# Minibinder designs against an OmpH-like outer membrane protein

The target was an outer membrane protein (OmpH-like) from Roseovarius.

Target sequence: MTYRSLVLASAFAVSLLGATAPQTTVAQEQEAPVKIAVVNIDQVIAQSAAGAALGEKLNAFQEEAQGQVAEQQKYIQDLRQKISDGVNSEDQAQLVNLRKQFEDATVQLRRFSDDKQREAQKIRAEGMQEIQKQFDPVFTAIQEEFNYDLILNKQTGVVLLVGERVDITQMVIDRLQ

Starting binder: NRYDELFEYYLDLQDQYEALLAKMFAVNKLGANGDISIAEYDRQEAATQAAIDAVKAKMDQTLEDLDEESKILAAQQ

Folding the sequences together gives this model.
Amino acid sequence: MTYRSLVLASAFAVSLLGATAPQTTVAQEQEAPVKIAVVNIDQVIAQSAAGAALGEKLNAFQEEAQGQVAEQQKYIQDLRQKISDGVNSEDQAQLVNLRKQFEDATVQLRRFSDDKQREAQKIRAEGMQEIQKQFDPVFTAIQEEFNYDLILNKQTGVVLLVGERVDITQMVIDRLQ
Amino acid sequence: NRYDELFEYYLDLQDQYEALLAKMFAVNKLGANGDISIAEYDRQEAATQAAIDAVKAKMDQTLEDLDEESKILAAQQ
């Protein structure tokens, strides 16, 4: 995009040091107004295939993790029952062993649950990076096509009003198809 | 007895911990789907993580207490 600023100078005053200088006429070409667009990124994500796919991946991961937790919780409840049944047993060494098994199982379940929570956070973080990779070329293409100087996110609490002319949310959604 | 009290307290903490993890999964899904704003995701994630950390600290202390109580009971026999 070539922008031209025209300055017309009619300064021919050199010959008039002792007389009235010619009127200098400067016609300055006015720069085009700043062109701003606003996009609702939350809405773009919500209506994107990539956002839906990430949500489904996290849901499937959670369902599998919850199934494994439920199985381990059943094992722990079985140990609890054995300890309860054996509290008056003549075999106190076995009761000590059962308490140790219970404690070990609870530590193991917590470690498993911690690992699954960390893995879910990683899945989300990596998925959001992939979504941004899809958005960046679309924003670049729109900026180049329409000569936007600035594209802002419609951040709640910061952007109070958006005119329909500057709102490119639907255009961004359409181009992510 | 004391072991049984600590035992039931730990199971209650375990239930709380798993409920908070389920809440964190829901927050991650809502953020990924765009069903909540990025700002709201950050707020809910931070609050949920703080609650998780608090429960984990109690679980850690309770496991230490259980181990100590188990040793006391073993020494009485």

Every structure and binding effect described here was predicted by computation, not measured.

## The middle of the interface

The first design combined Y17R and S37R. Binder Tyr17 had rested against the target's Arg110 and Ser113 and hydrogen-bonded to Asp114, while loop residue Ser37 only grazed target Asp42. This binder was predicted to be a far weaker hit than the starting baseline. Its pose changed, Arg17 lay against target Arg110, and Arg37 found no lasting partner. Repulsion between the neighbouring arginines was a plausible cause, though neither mutation was tested alone.

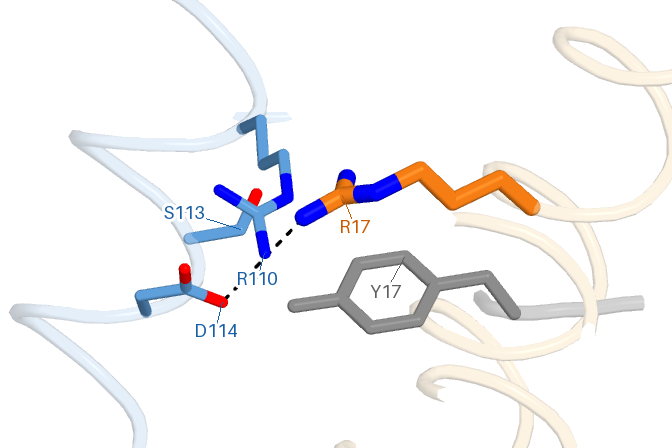
Y17R beside target Arg110, Ser113 and Asp114, with the old side chain gray, the new one orange and target residues blue. In every panel, a dashed line is a polar contact in that particular model; the text goes by what most predictions agree on, which may be fewer bonds.

Next came L21S and Q49Y. Binder Leu21 had touched the target's Ser113 and Gln117, and Gln49 had hydrogen-bonded to that same glutamine. According to the prediction, the pair made the binder no better or worse at holding the target. Ser21 now bonded to target Gln117 and Tyr49 to Gln121, perhaps trading old contacts for equivalent ones. The baseline stood.

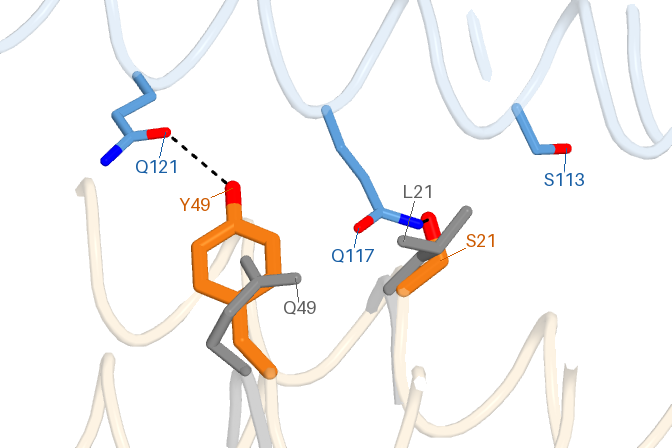
L21S and Q49Y with target Ser113, Gln117 and Gln121.

## Around target Arg124 and Gln62

G31Q added a side chain late in the binder's first helix, where glycine had scarcely reached the target's Arg124 and Met128. After this mutation, the modelled binder held on more tightly than the baseline did. Gln31 hydrogen-bonded to target Arg124, although binder Ala32 left target Leu54. The new bond may have helped, as may glutamine's greater preference for helices. G31Q joined the baseline.

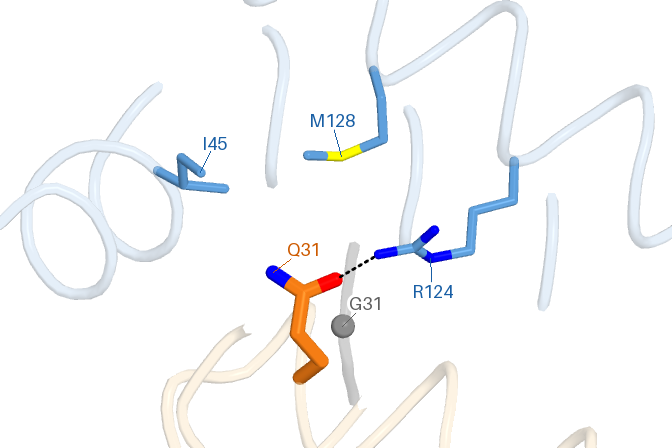
G31Q with target Ile45, Arg124 and Met128.

Y41S removed a ring in the binder's second helix that had leaned on target Arg124. The result was a comparable predicted hit to the baseline, and was not kept. Ser41 made no stable contact, but binder Glu45 formed a salt bridge with the arginine, possibly compensating.

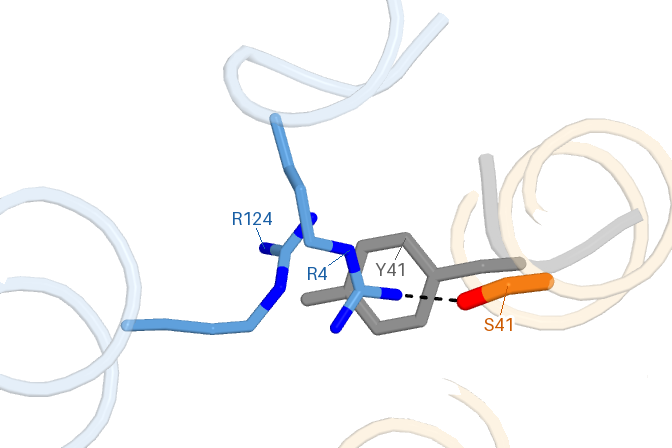
Y41S near target Arg124.

K29D reversed the charge of a binder residue that had touched and hydrogen-bonded to target Asn59. The prediction made this binder better at holding the target. Asp29 bonded to both Asn59 and Gln62 of the target. Nearby, binder Phe25 left target Phe61 for Gln66 and gained a backbone bond to Gln62, while binder Asn28 reached target Leu58. The shorter side chain may have let the helix settle closer. K29D was carried forward.

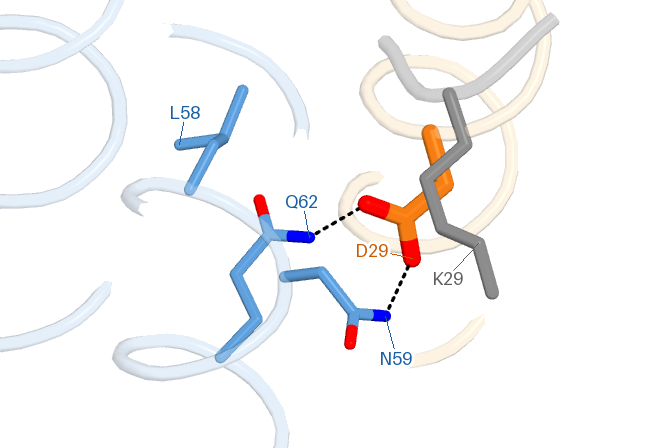
K29D with target Leu58, Asn59 and Gln62.

F25R replaced a binder ring lying against the target's Gln62, Gln66, Lys116, Gln117 and Ala120. Afterwards the binder was expected to hold on more loosely than the baseline did. Arg25 touched Gln62 and hydrogen-bonded to Gln66 but lost the other partners, and several contacts earlier in the helix disappeared. A flexible, charged chain probably filled this space less well than a flat ring. Phe25 stayed.

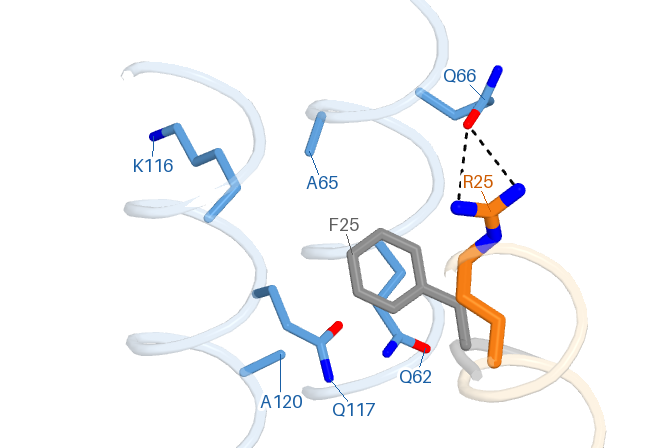
F25R with target Gln62, Gln66, Lys116, Gln117 and Ala120.

## The Phe102 patch and the binder's loop

L11F and G34H came together. Binder Leu11 had sat against the target's Arg80 and Phe102, and Gly34, in the loop, had just brushed target Ala46. The binder was predicted to be a far stronger hit than the baseline. Phe11 additionally reached target Ile83, while His34 lay against Ala46 and Gly51 and hydrogen-bonded to the Gly51 backbone. The pose shifted, bringing binder Tyr10 onto target Phe102 and breaking binder Glu8's salt bridge with Arg80. Extra packing at either end could have contributed, and both mutations entered the baseline.

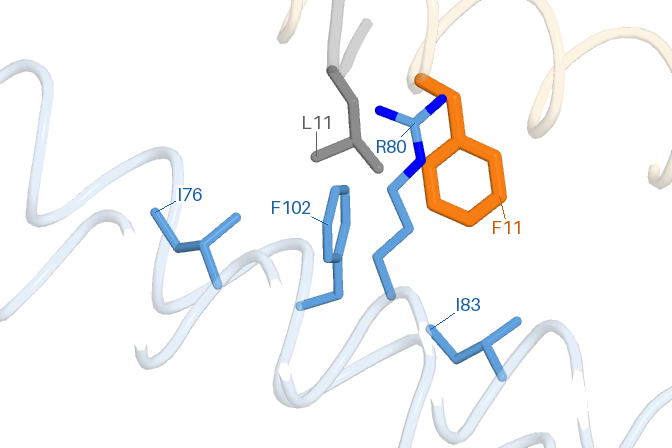
L11F with target Ile76, Arg80, Ile83 and Phe102.

F11Q and Q14N altered that patch again. Binder Phe11 had contacted the target's Arg80, Ile83 and Phe102, and Gln14 its Phe102 and Thr106. By the prediction, the pair left the binder's hold neither better nor worse. Gln11 lost Ile83 and Asn14 lost Phe102, but binder Tyr10, Glu18 and Tyr41 gained contacts that may have offset this. Neither mutation was kept.

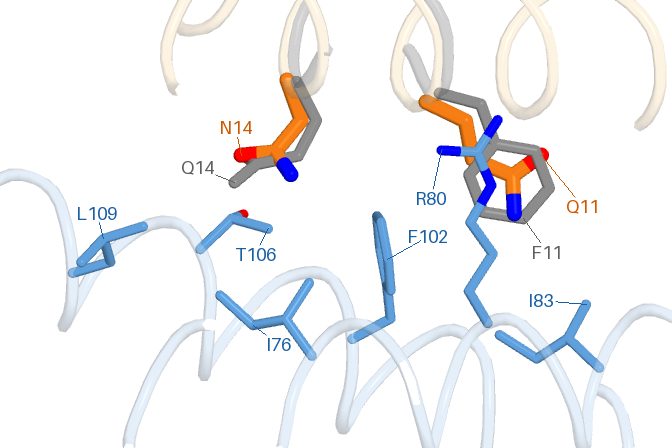
F11Q and Q14N with target Arg80, Ile83, Phe102 and Thr106.

## The start of the binder's second helix

I38M changed a binder residue whose side chain met target Met128 and whose backbone hydrogen-bonded to target Asp42. In the model, the binder then held on about as tightly as the baseline did. Met38 preserved both interactions, as might be expected of another hydrophobic residue. Added hydrogen bonds elsewhere brought no clear benefit, and Ile38 remained.

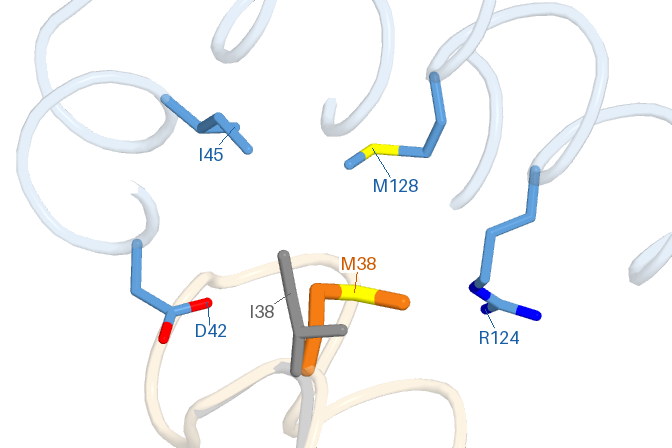
I38M with target Asp42, Arg124 and Met128.

I38N put a polar group in place of the same Met128-facing isoleucine. This too was a comparable predicted hit, leaving the baseline unchanged. Asn38 gave up Met128, kept the backbone bond, and added hydrogen bonds to the target's Asp42 and Arg124. All three residues shared that backbone bond, which may have mattered more than the side chain.

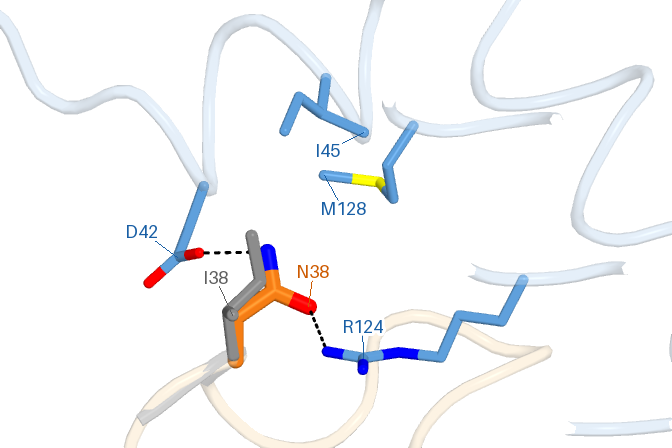
I38N with target Asp42, Arg124 and Met128.

## Along the target helix from Arg99 to Gln117

F7W was paired with L66S. Binder Phe7 had nestled among the target's Ile83, Arg99, Phe102 and Glu103, the last of which binder Leu66 hardly touched. The computed hold was no better or worse, and the pair was dropped. Trp7 retained only Arg99 and Phe102, Ser66 had no steady partner, and binder Asp67 came near the like-charged target Glu103. The larger ring apparently offered no extra packing.

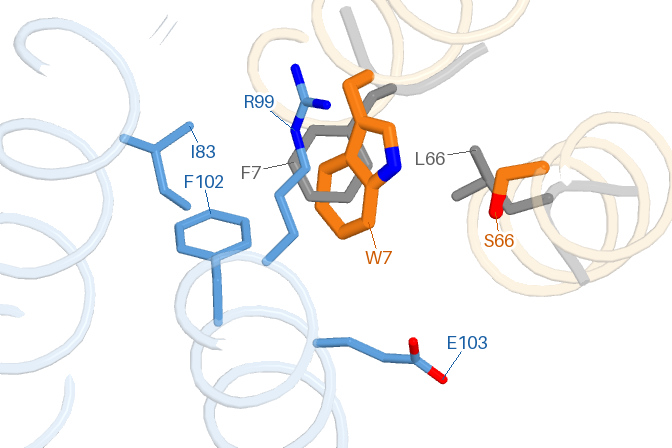
F7W and L66S with target Ile83, Arg99, Phe102 and Glu103.

F7V shrank that same ring, while K56Y replaced a binder lysine that lay against target Arg110 and formed a salt bridge with Asp114. The predicted grip stayed about as tight as the baseline's. Val7 only skimmed target Arg99, whereas Tyr56 touched both of the lysine's partners and hydrogen-bonded to Asp114. Either Phe7 was dispensable or the tyrosine made up for it. Neither mutation was adopted.

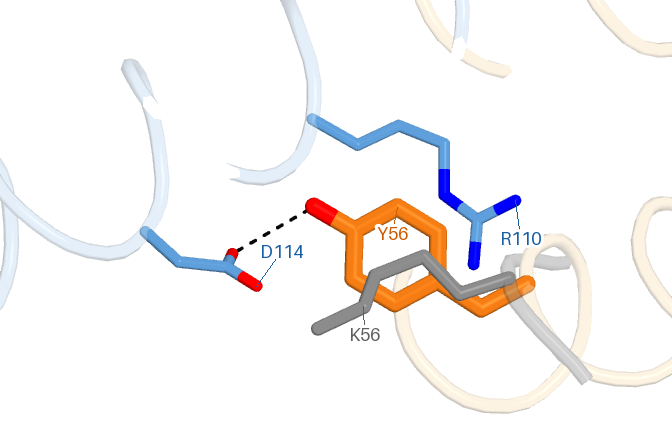
K56Y with target Arg110 and Asp114.

L21T shortened a binder side chain that by then rested on the target's Leu109 and Ser113. It gave a comparable predicted hit and was set aside. Thr21 made only glancing contact with target Val69 and Ser113, suggesting that packing here contributed little.

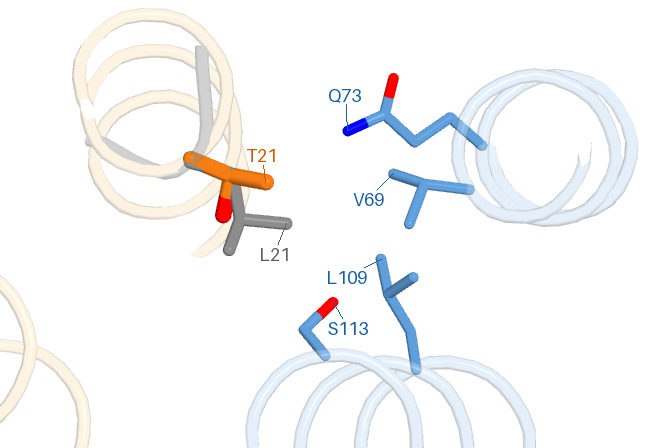
L21T with target Val69, Leu109 and Ser113.

Y10Q and F11E removed neighbouring binder rings. Tyr10 had touched target Phe102 and hydrogen-bonded to Thr106 and Arg110, while Phe11 spanned Arg80, Ile83 and Phe102. According to the prediction, the binder was no better or worse at holding on. Gln10 kept only Phe102, and Glu11 lost Ile83 but formed a salt bridge with Arg80, which may have balanced the losses. The baseline kept both rings.

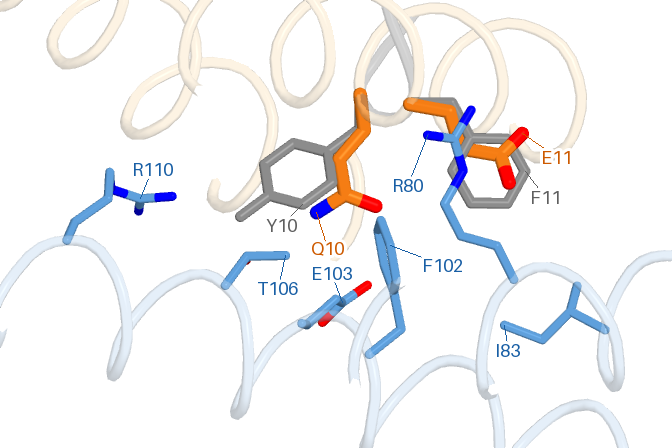
Y10Q and F11E with target Arg80, Phe102, Thr106 and Arg110.

L21M and Q49N changed the binder leucine facing target Leu109 and Ser113, and a glutamine by then only just reaching target Gln117. The modelled binder held about as tightly as the baseline, which was retained. Met21 stretched across the target's Val69, Gln73 and Leu109, while Asn49 had no lasting contact. Position 21 again appeared tolerant.

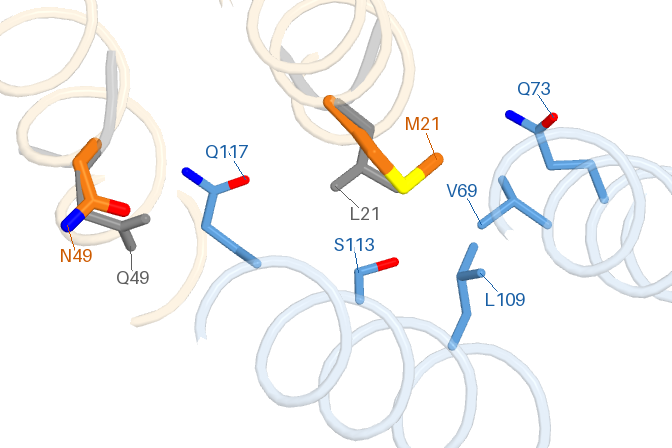
L21M and Q49N with target Val69, Gln73, Leu109 and Gln117.

## Both ends of the binder's first helix

F11L restored the original leucine in place of the ring that reached target Ile83. Alongside it, H34F replaced the binder histidine that touched target Ala46 and bonded to the Gly51 backbone. The predicted hit was comparable, and neither mutation was kept. Leu11 lost Ile83, while Phe34 covered the target's Ile45, Ala46 and Gly51 without a hydrogen bond. This suggested, without isolating it, that a ring at position 34 mattered more than one at 11.

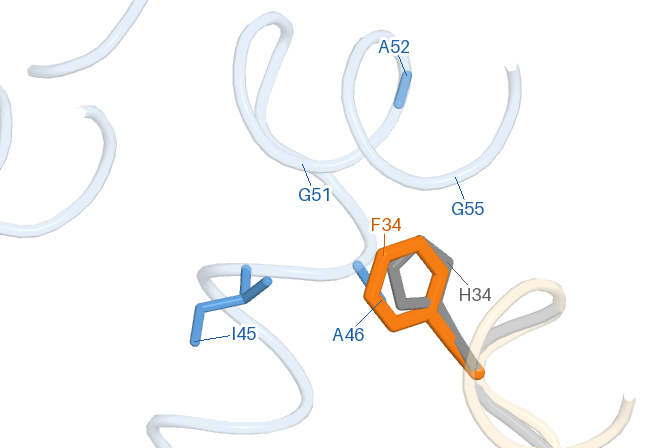
H34F with target Ile45, Ala46 and Gly51.

Q14V and Q31M replaced binder glutamines with hydrophobic residues. Gln14 had contacted the target's Phe102 and Thr106, while Gln31 now only bordered Leu58, Arg124 and Met128. The expected hold was neither better nor worse, so the baseline stood. Val14 kept both partners, and Met31 lay against target Leu58 and Arg124. Neither position seemed to need a polar group in this pose.

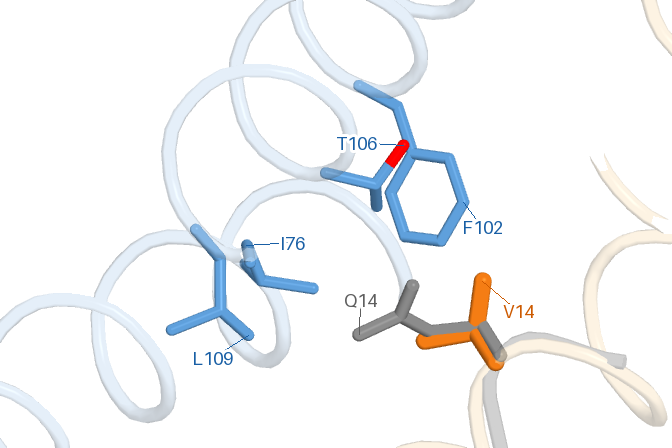
Q14V with target Phe102 and Thr106.

## The overall best design

The best design carried L11F, K29D, G31Q and G34H. It was predicted to bind far better than the start, with a confidently modelled interface.

Its sequence was: NRYDELFEYYFDLQDQYEALLAKMFAVNDLQANHDISIAEYDRQEAATQAAIDAVKAKMDQTLEDLDEESKILAAQQ

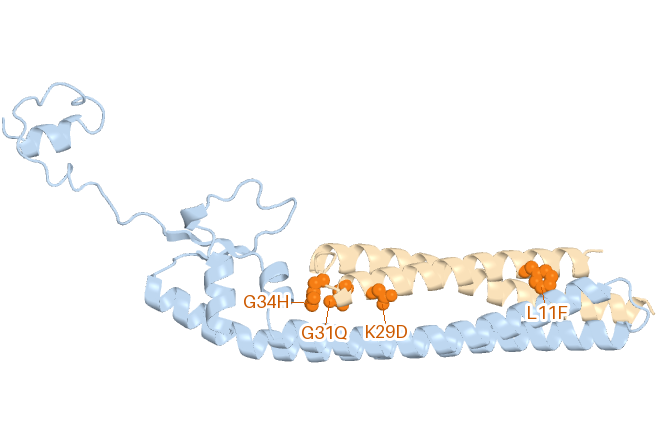
The whole complex, with the target pale blue, the binder pale orange and side chains that differ from the start as orange spheres.

## What the target wants from a binder

The predictions favored a binder spanning the target's helices from the Phe102 patch to Ala46 and Gly51. They supported phenylalanine at binder position 25, against target Gln62 and Gln66, and a ring, either histidine or phenylalanine, at loop position 34. Aspartate beat lysine at 29 and glutamine beat glycine at 31, although the hydrogen bonds they first made did not persist in the best design.

Binder Phe7, Tyr10, Phe11 and Gln14 covered target Phe102, yet each could be replaced within a paired mutation without a clear predicted cost. Positions 21, 38 and 41 also accepted polar or smaller residues. Binder Asp4, Asp15, Asp60 and Asp42 paired with target Arg99, Arg80, Arg110 and Arg124 respectively, though none was mutated.

Against this arginine-rich surface, the predictions argued for avoiding arginine at binder position 25 and, less certainly because it was never tested alone, in place of Tyr17 beside target Arg110.